Student: Which surface of the target does this nanobody cover? The target is a PAS domain-containing protein from Alphaproteobacteria: MMMNLRTPDLWVGMDAELRCEDPALFQLLDYWNDKRGGREMPARADIDPQELRRHLGNLILIDIEHEPTRLRYRLIGTRITGLMGRDSTGKYYDEIYEPELLASIYRSFEWIFANRRPLRTHGEAFYPDRNFYSYETLNLPLSSDGVVIDMVLGGLYFHPRTPPG

The starting nanobody is: QVQLVESGGGVVQPGRSLRLSCAASGFTLGNYATGWYRQAPGKQRELVASIFRIANYPNYADSVKGRFTISRDNSKNTMYLQMNSLKPEDTAVYYCAKEIFLPSGSIDYYWGQGTQVTVSS

Structure prediction before any mutation:
Amino acid sequence: MMMNLRTPDLWVGMDAELRCEDPALFQLLDYWNDKRGGREMPARADIDPQELRRHLGNLILIDIEHEPTRLRYRLIGTRITGLMGRDSTGKYYDEIYEPELLASIYRSFEWIFANRRPLRTHGEAFYPDRNFYSYETLNLPLSSDGVVIDMVLGGLYFHPRTPPG
Amino acid sequence: QVQLVESGGGVVQPGRSLRLSCAASGFTLGNYATGWYRQAPGKQRELVASIFRIANYPNYADSVKGRFTISRDNSKNTMYLQMNSLKPEDTAVYYCAKEIFLPSGSIDYYWGQGTQVTVSS
Repeated sequence: MMMNLRTPDLWVGMDAELRCEDPALFQLLDYWNDKRGGREMPARADIDPQELRRHLGNLILIDIEHEPTRLRYRLIGTRITGLMGRDSTGKYYDEIYEPELLASIYRSFEWIFANRRPLRTHGEAFYPDRNFYSYETLNLPLSSDGVVIDMVLGGLYFHPRTPPG
Repeated sequence: QVQLVESGGGVVQPGRSLRLSCAASGFTLGNYATGWYRQAPGKQRELVASIFRIANYPNYADSVKGRFTISRDNSKNTMYLQMNSLKPEDTAVYYCAKEIFLPSGSIDYYWGQGTQVTVSS
């Protein structure tokens, strides 16, 4: 069993008002809005990695499988894999996260599926490098047919923090 | 109209089992995140167990893990909570709920009326 070890108190917070701290996330949101135009969301095919060059190390691309619904990392940026100390590309969320964290993540995706809009998620944890970080992810849903959400493009940024004392 | 009707509560001795049922009408239970919550006197209502639409994945409060099992029967549009190894601290009114993920980011609920579970010697 392969697990990304974290403190047991890590919980994923949800922020529908998209109050991002990192300026890069506003740029990603603007990009996503530009690509969707008047649609609810863009397709994966509308997303050009060359246009996102500045963000690549902090991007994730999540496959959304259906019947049954499962979440799988399609792509994880190198800044993220470096911080985590492992590359979970190709792995399913249910293979790598502890049940409590997984449930918290699933709640945020339930929101995304119900509301079909971007969601900022955030939290704090000790990472394998033994530093304490706050993190935030802007989750941007994608649909190739305009009906089924089949991928999520995420921008994940980290901010060093002092642990609560 | 959405309705949730709990049943199966009662008075039992510690260490015994109960099975709660939640019959749903006005919506298809399996198309939503749903769950069991409980409220002891003087305390806030708390999650006991839920089932996400994603993967039909169950989620349990720490206090009930390994003792309680949530499930659904789609043919009867009914959700269950199997409660084993009951303890006095499980005493509460148990509610089933349909979870509503609001655009604001908060979660609202359609609640049933509740069923009393009392665990005492």

Tutor: It covers a mostly helical face, including target Y106, R107, E110, W111 and F113, and a neighbouring loop at T69. Every effect we discuss rests on a model's assessment of a predicted interface, so structures and outcomes alike are computed, not measured.

Student: Take G105A in the binder's CDR3, where glycine only grazes target M14, A16 and W111. Which is predicted to bind more tightly, mutant or start?

Tutor: The mutant, which becomes the working design. Alanine packs against target M14, so its methyl group probably adds useful hydrophobic contact.

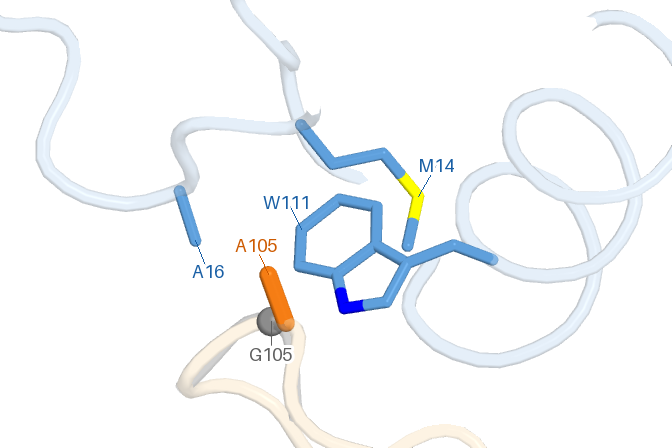
G105A beside target M14, A16 and W111, with the old side chain gray, the new one orange and target residues blue. Only one of the repeated predictions is pictured each time, with dashes for its possible hydrogen bonds; a bond that most other predictions lack is treated as absent in the text.

Student: In CDR2, I54 lies against target T69, Y106, F109, E110 and F113, and its backbone hydrogen-bonds to E110. Does I54R make a weaker predicted binder?

Tutor: Yes, far weaker, with no reliable pose. A long, charged side chain probably suits this largely nonpolar pocket poorly.

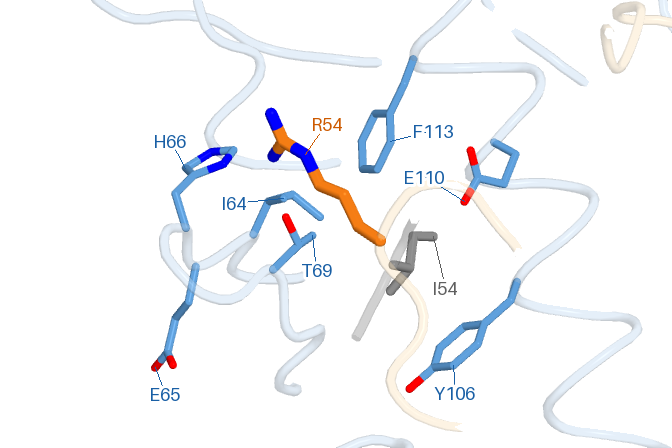
I54R laid onto the earlier pose, near target T69, Y106, E110 and F113.

Student: Also in CDR2, F52 contacts target A103, Y106, R107 and E110, while Y57 contacts target L102 and Y106. What is the expected impact of F52L with Y57W?

Tutor: Negative. Tryptophan adds contact with target P99 and A103, including a hydrogen bond to P99's backbone, but leucine keeps only Y106 and R107. Binder A55 also loses its backbone bond to target T69. The losses may outweigh the gains, though neither substitution can be blamed alone.

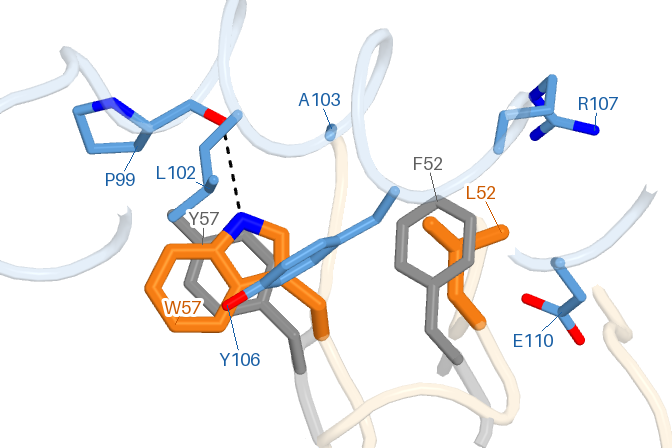
F52L and Y57W with target P99, L102, A103, Y106, R107 and E110.

Student: CDR2's R53 rests on target F113 and bonds to E110 through its backbone. Is R53S a predicted improvement or a regression?

Tutor: An improvement, and it joins the working design. Serine keeps the backbone bond and adds a side-chain hydrogen bond to E110. A short hydroxyl may meet that carboxylate more readily than a flexible arginine does.

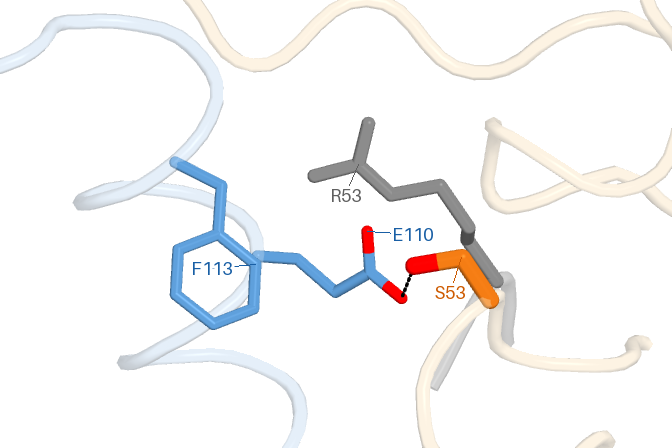
R53S with target E110 and F113.

Student: In CDR1, Y32 has no consistent target contact and A33 just brushes target E110. Does Y32G with A33V favour or disfavour modelled binding?

Tutor: It favours binding, and both are carried forward. Valine packs against E110, which the glycine only skims. Added packing or removal of a bulky ring could explain it, but their effects are not separated.

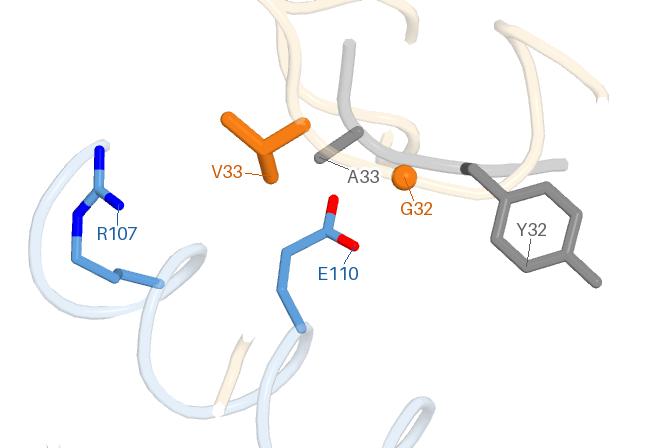
Y32G and A33V with target R107 and E110.

Student: CDR3's D108 makes no lasting contact with the target. How would D108S change the interaction?

Tutor: No real change is predicted, so D108 stays. Serine makes no lasting contact either, suggesting that this charge matters little to the interface.

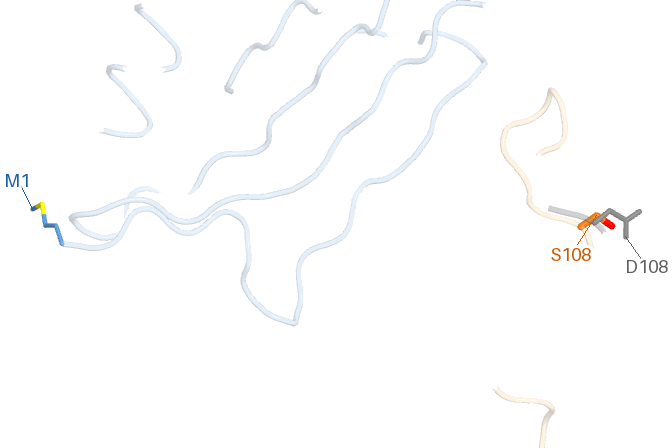
D108S with target M1.

Student: F52Q replaces the binder ring lying on target A103, Y106, R107 and E110. Which is expected to bind more tightly, mutant or working design?

Tutor: The working design, by far. The mutant cannot be placed with confidence. Polar, flexible glutamine presumably cannot reproduce the ring's broad packing along the helix.

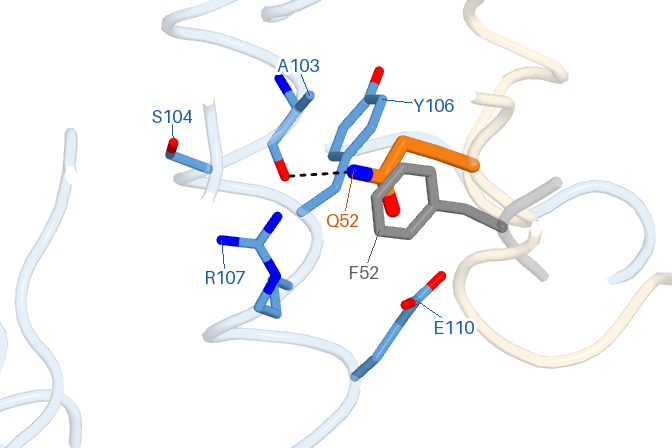
F52Q with target A103, S104, Y106, R107 and E110.

Student: Binder A105 sits against target M14. Would A105G weaken predicted binding?

Tutor: Yes, greatly. Glycine again only grazes target M14, A16 and W111, which supports the idea that the methyl group supplies valuable packing. It may also restrain the loop.

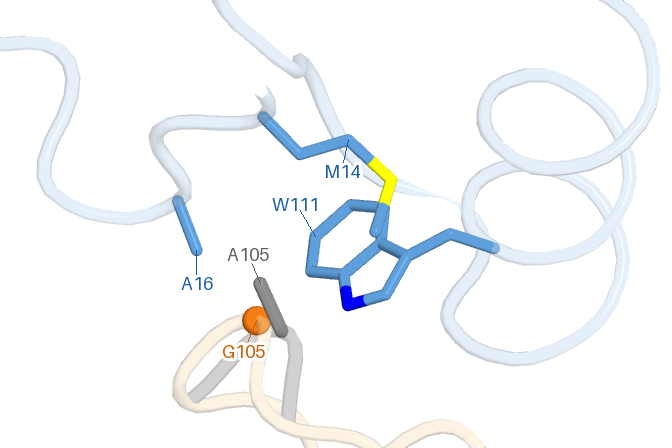
A105G with target M14, A16 and W111.

Student: CDR3's F101 contacts target R107, E110 and W111, with a backbone bond to N115, and binder A105 touches M14. How would you describe the impact of F101W with A105L?

Tutor: Strongly negative, in the prediction. Tryptophan keeps those contacts and reaches M14, and leucine spreads onto target D15, A16 and W111, but binder I107 leaves target R107. Crowding is plausible, though this pair alone cannot show which substitution is responsible.

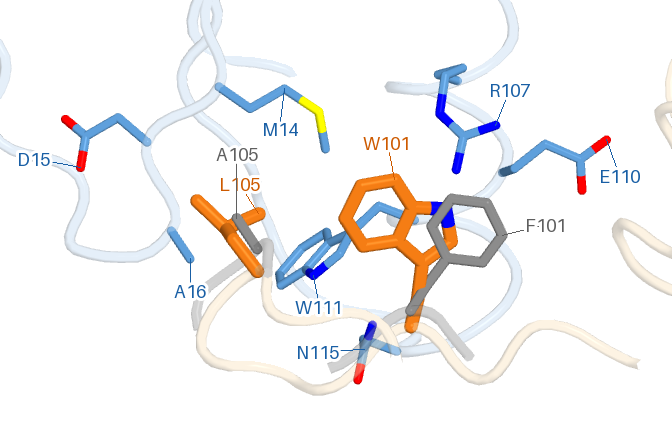
F101W and A105L with target M14, D15, A16, R107, E110, W111 and N115.

Student: Binder F52 spans the target helix, while CDR3's S104 scarcely reaches target A16. Is F52G with S104D a computed improvement or a regression?

Tutor: A large regression, leaving no dependable pose. Deleting the ring probably removes important packing, although the new negative charge could contribute.

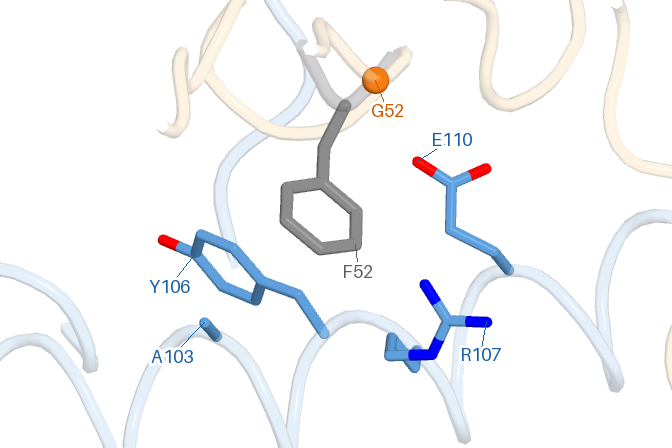
F52G with target A103, Y106, R107 and E110.

Student: Binder F52 and I54 both touch target Y106 and E110, and I54 now also reaches L71. Does F52H with I54H favour or disfavour binding?

Tutor: It is predicted to disfavour binding heavily, and the pose becomes uncertain. Histidines may be too polar or poorly shaped for these sites, but their individual shares are unknown.

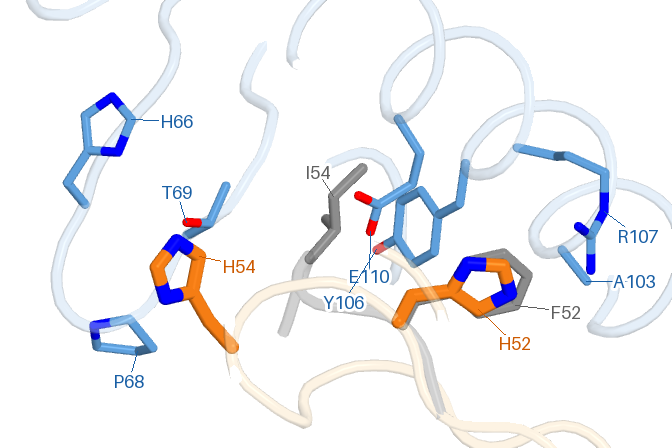
F52H and I54H laid onto the earlier pose, near target T69, A103, Y106, R107 and E110.

Student: How would A105L alone, at the binder's contact with target M14, change the interaction?

Tutor: Predicted binding is about the same, so alanine stays. Leucine covers target M14, A16 and W111, and binder P103 gains target N115, while binder I107 loses target R107. These may cancel out. Since leucine is tolerated, the drop with F101W and A105L points to tryptophan, alone or in combination.

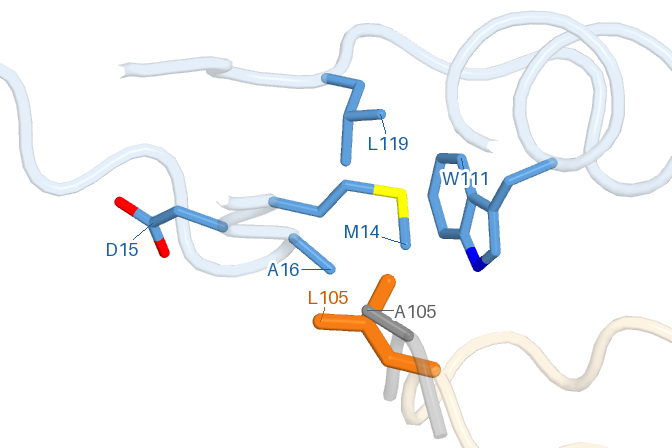
A105L with target M14, D15, A16, W111 and L119.

Student: CDR3's S106 has no persistent target contact. Which is modelled as the tighter binder, S106G or the working design?

Tutor: The working design, by a wide margin, and the mutant has no trustworthy pose. Contacts do not explain this. Glycine might loosen the loop that presents the neighbouring residues.

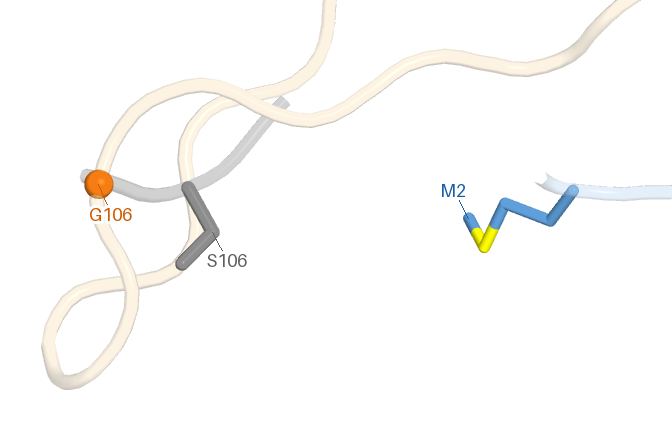
S106G with target M2.

Student: Binder G32 only skims target E110. Does G32A make a weaker binder in the predictions?

Tutor: Not weaker, just equivalent, so glycine stays. Alanine has no stable target contact. Binder I54 trades target L71 for F109, and framework K65 gains a salt bridge to target E100, with no evident net benefit. Either small residue seems to fit.

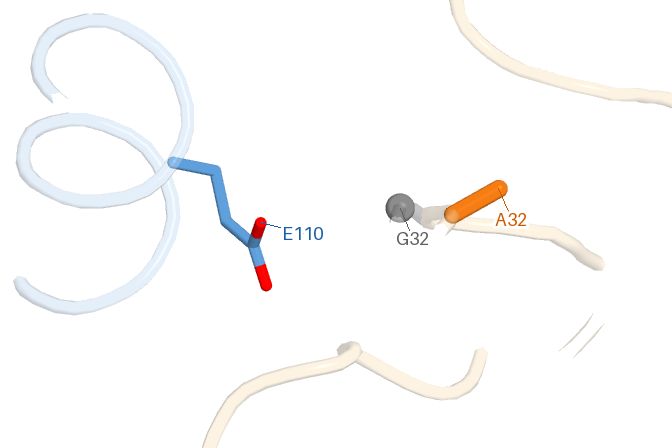
G32A with target E110.

Student: Binder F101 lies on target R107, E110 and W111 and bonds to N115, while CDR3's Y109 brushes target M3. What impact is expected from F101W with Y109V?

Tutor: A strongly negative one. Tryptophan keeps the packing but loses the N115 bond, and valine makes no regular contact. Binder A105 gains target W111, but binder I107 again loses R107. Both mutants containing F101W fare badly, which casts suspicion on the larger ring without clearing Y109V.

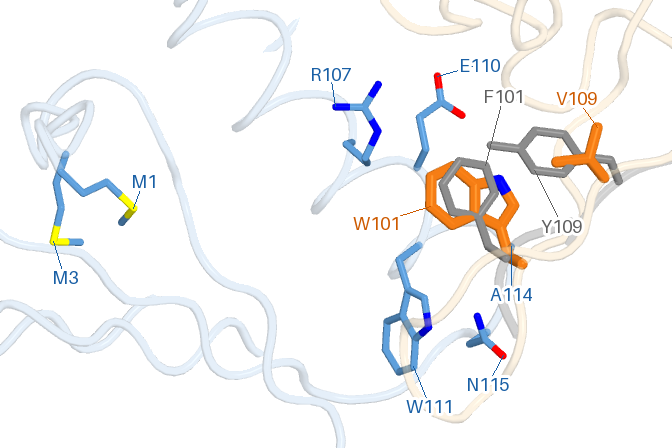
F101W and Y109V with target M3, R107, E110, W111 and N115.

Student: The binder's L102, in CDR3, hydrogen-bonds through its backbone to target W111. Is L102F an improvement or a regression?

Tutor: A predicted regression. The bond survives and binder I107 gains contact with target M14, so the contacts offer no clear explanation. The ring may fit the loop itself less well.

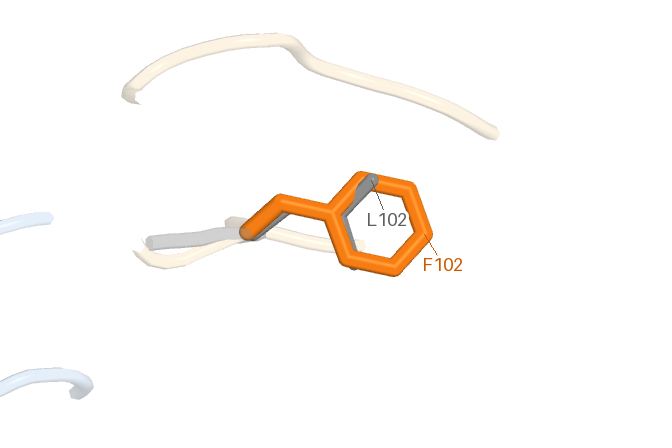
L102F, with no target residue close enough to be drawn.

Student: Binder I54 nestles among target T69, L71, Y106, E110 and F113. Does I54L favour or disfavour computed binding?

Tutor: It disfavours it strongly, although leucine touches the same residues and keeps the backbone bond to E110. The contacts cannot account for that. Perhaps isoleucine's branch next to the backbone fits the pocket or steadies CDR2 better.

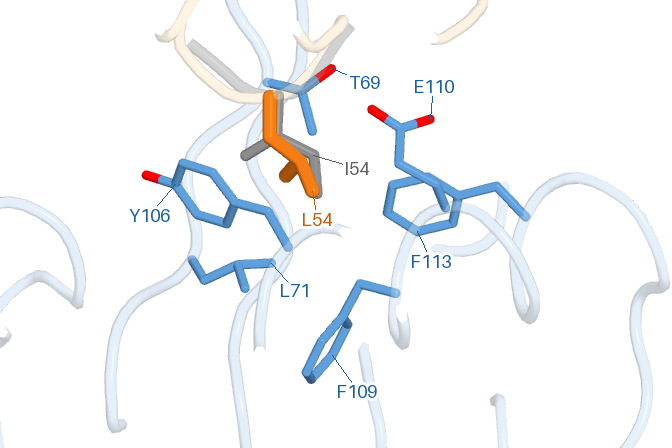
I54L with target T69, L71, Y106, F109, E110 and F113.

Student: Which design is best overall?

Tutor: The one carrying Y32G, A33V, R53S and G105A. It has a confidently modelled interface and is predicted to bind far better than the start: QVQLVESGGGVVQPGRSLRLSCAASGFTLGNGVTGWYRQAPGKQRELVASIFSIANYPNYADSVKGRFTISRDNSKNTMYLQMNSLKPEDTAVYYCAKEIFLPSASIDYYWGQGTQVTVSS

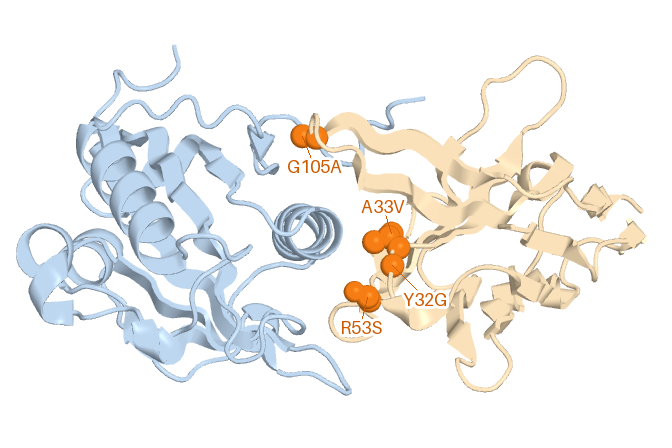
The final complex, with the target pale blue, the binder pale orange and side chains that differ from the start as orange spheres.

Student: So what does this target want from a binder?

Tutor: The predictions favour closely fitted hydrophobic side chains along its helix: phenylalanine at binder 52, isoleucine at 54 and probably phenylalanine at 101. They also favour serine at 53 to hydrogen-bond with target E110, a small residue at 32 paired with valine at 33, and a nonpolar side chain at 105 against target M14, where alanine is enough.

Around these, binder Y57 packs against target L102 and Y106, binder E99 forms a salt bridge with target R107, and the backbones of binder A55, F101 and L102 bond to target T69, N115 and W111, respectively.

The predictions argue against polar or smaller replacements at binder 52, arginine or even leucine at 54, glycine at 105 or 106, phenylalanine at 102 and probably tryptophan at 101. On this surface, touching more residues does not by itself improve predicted binding.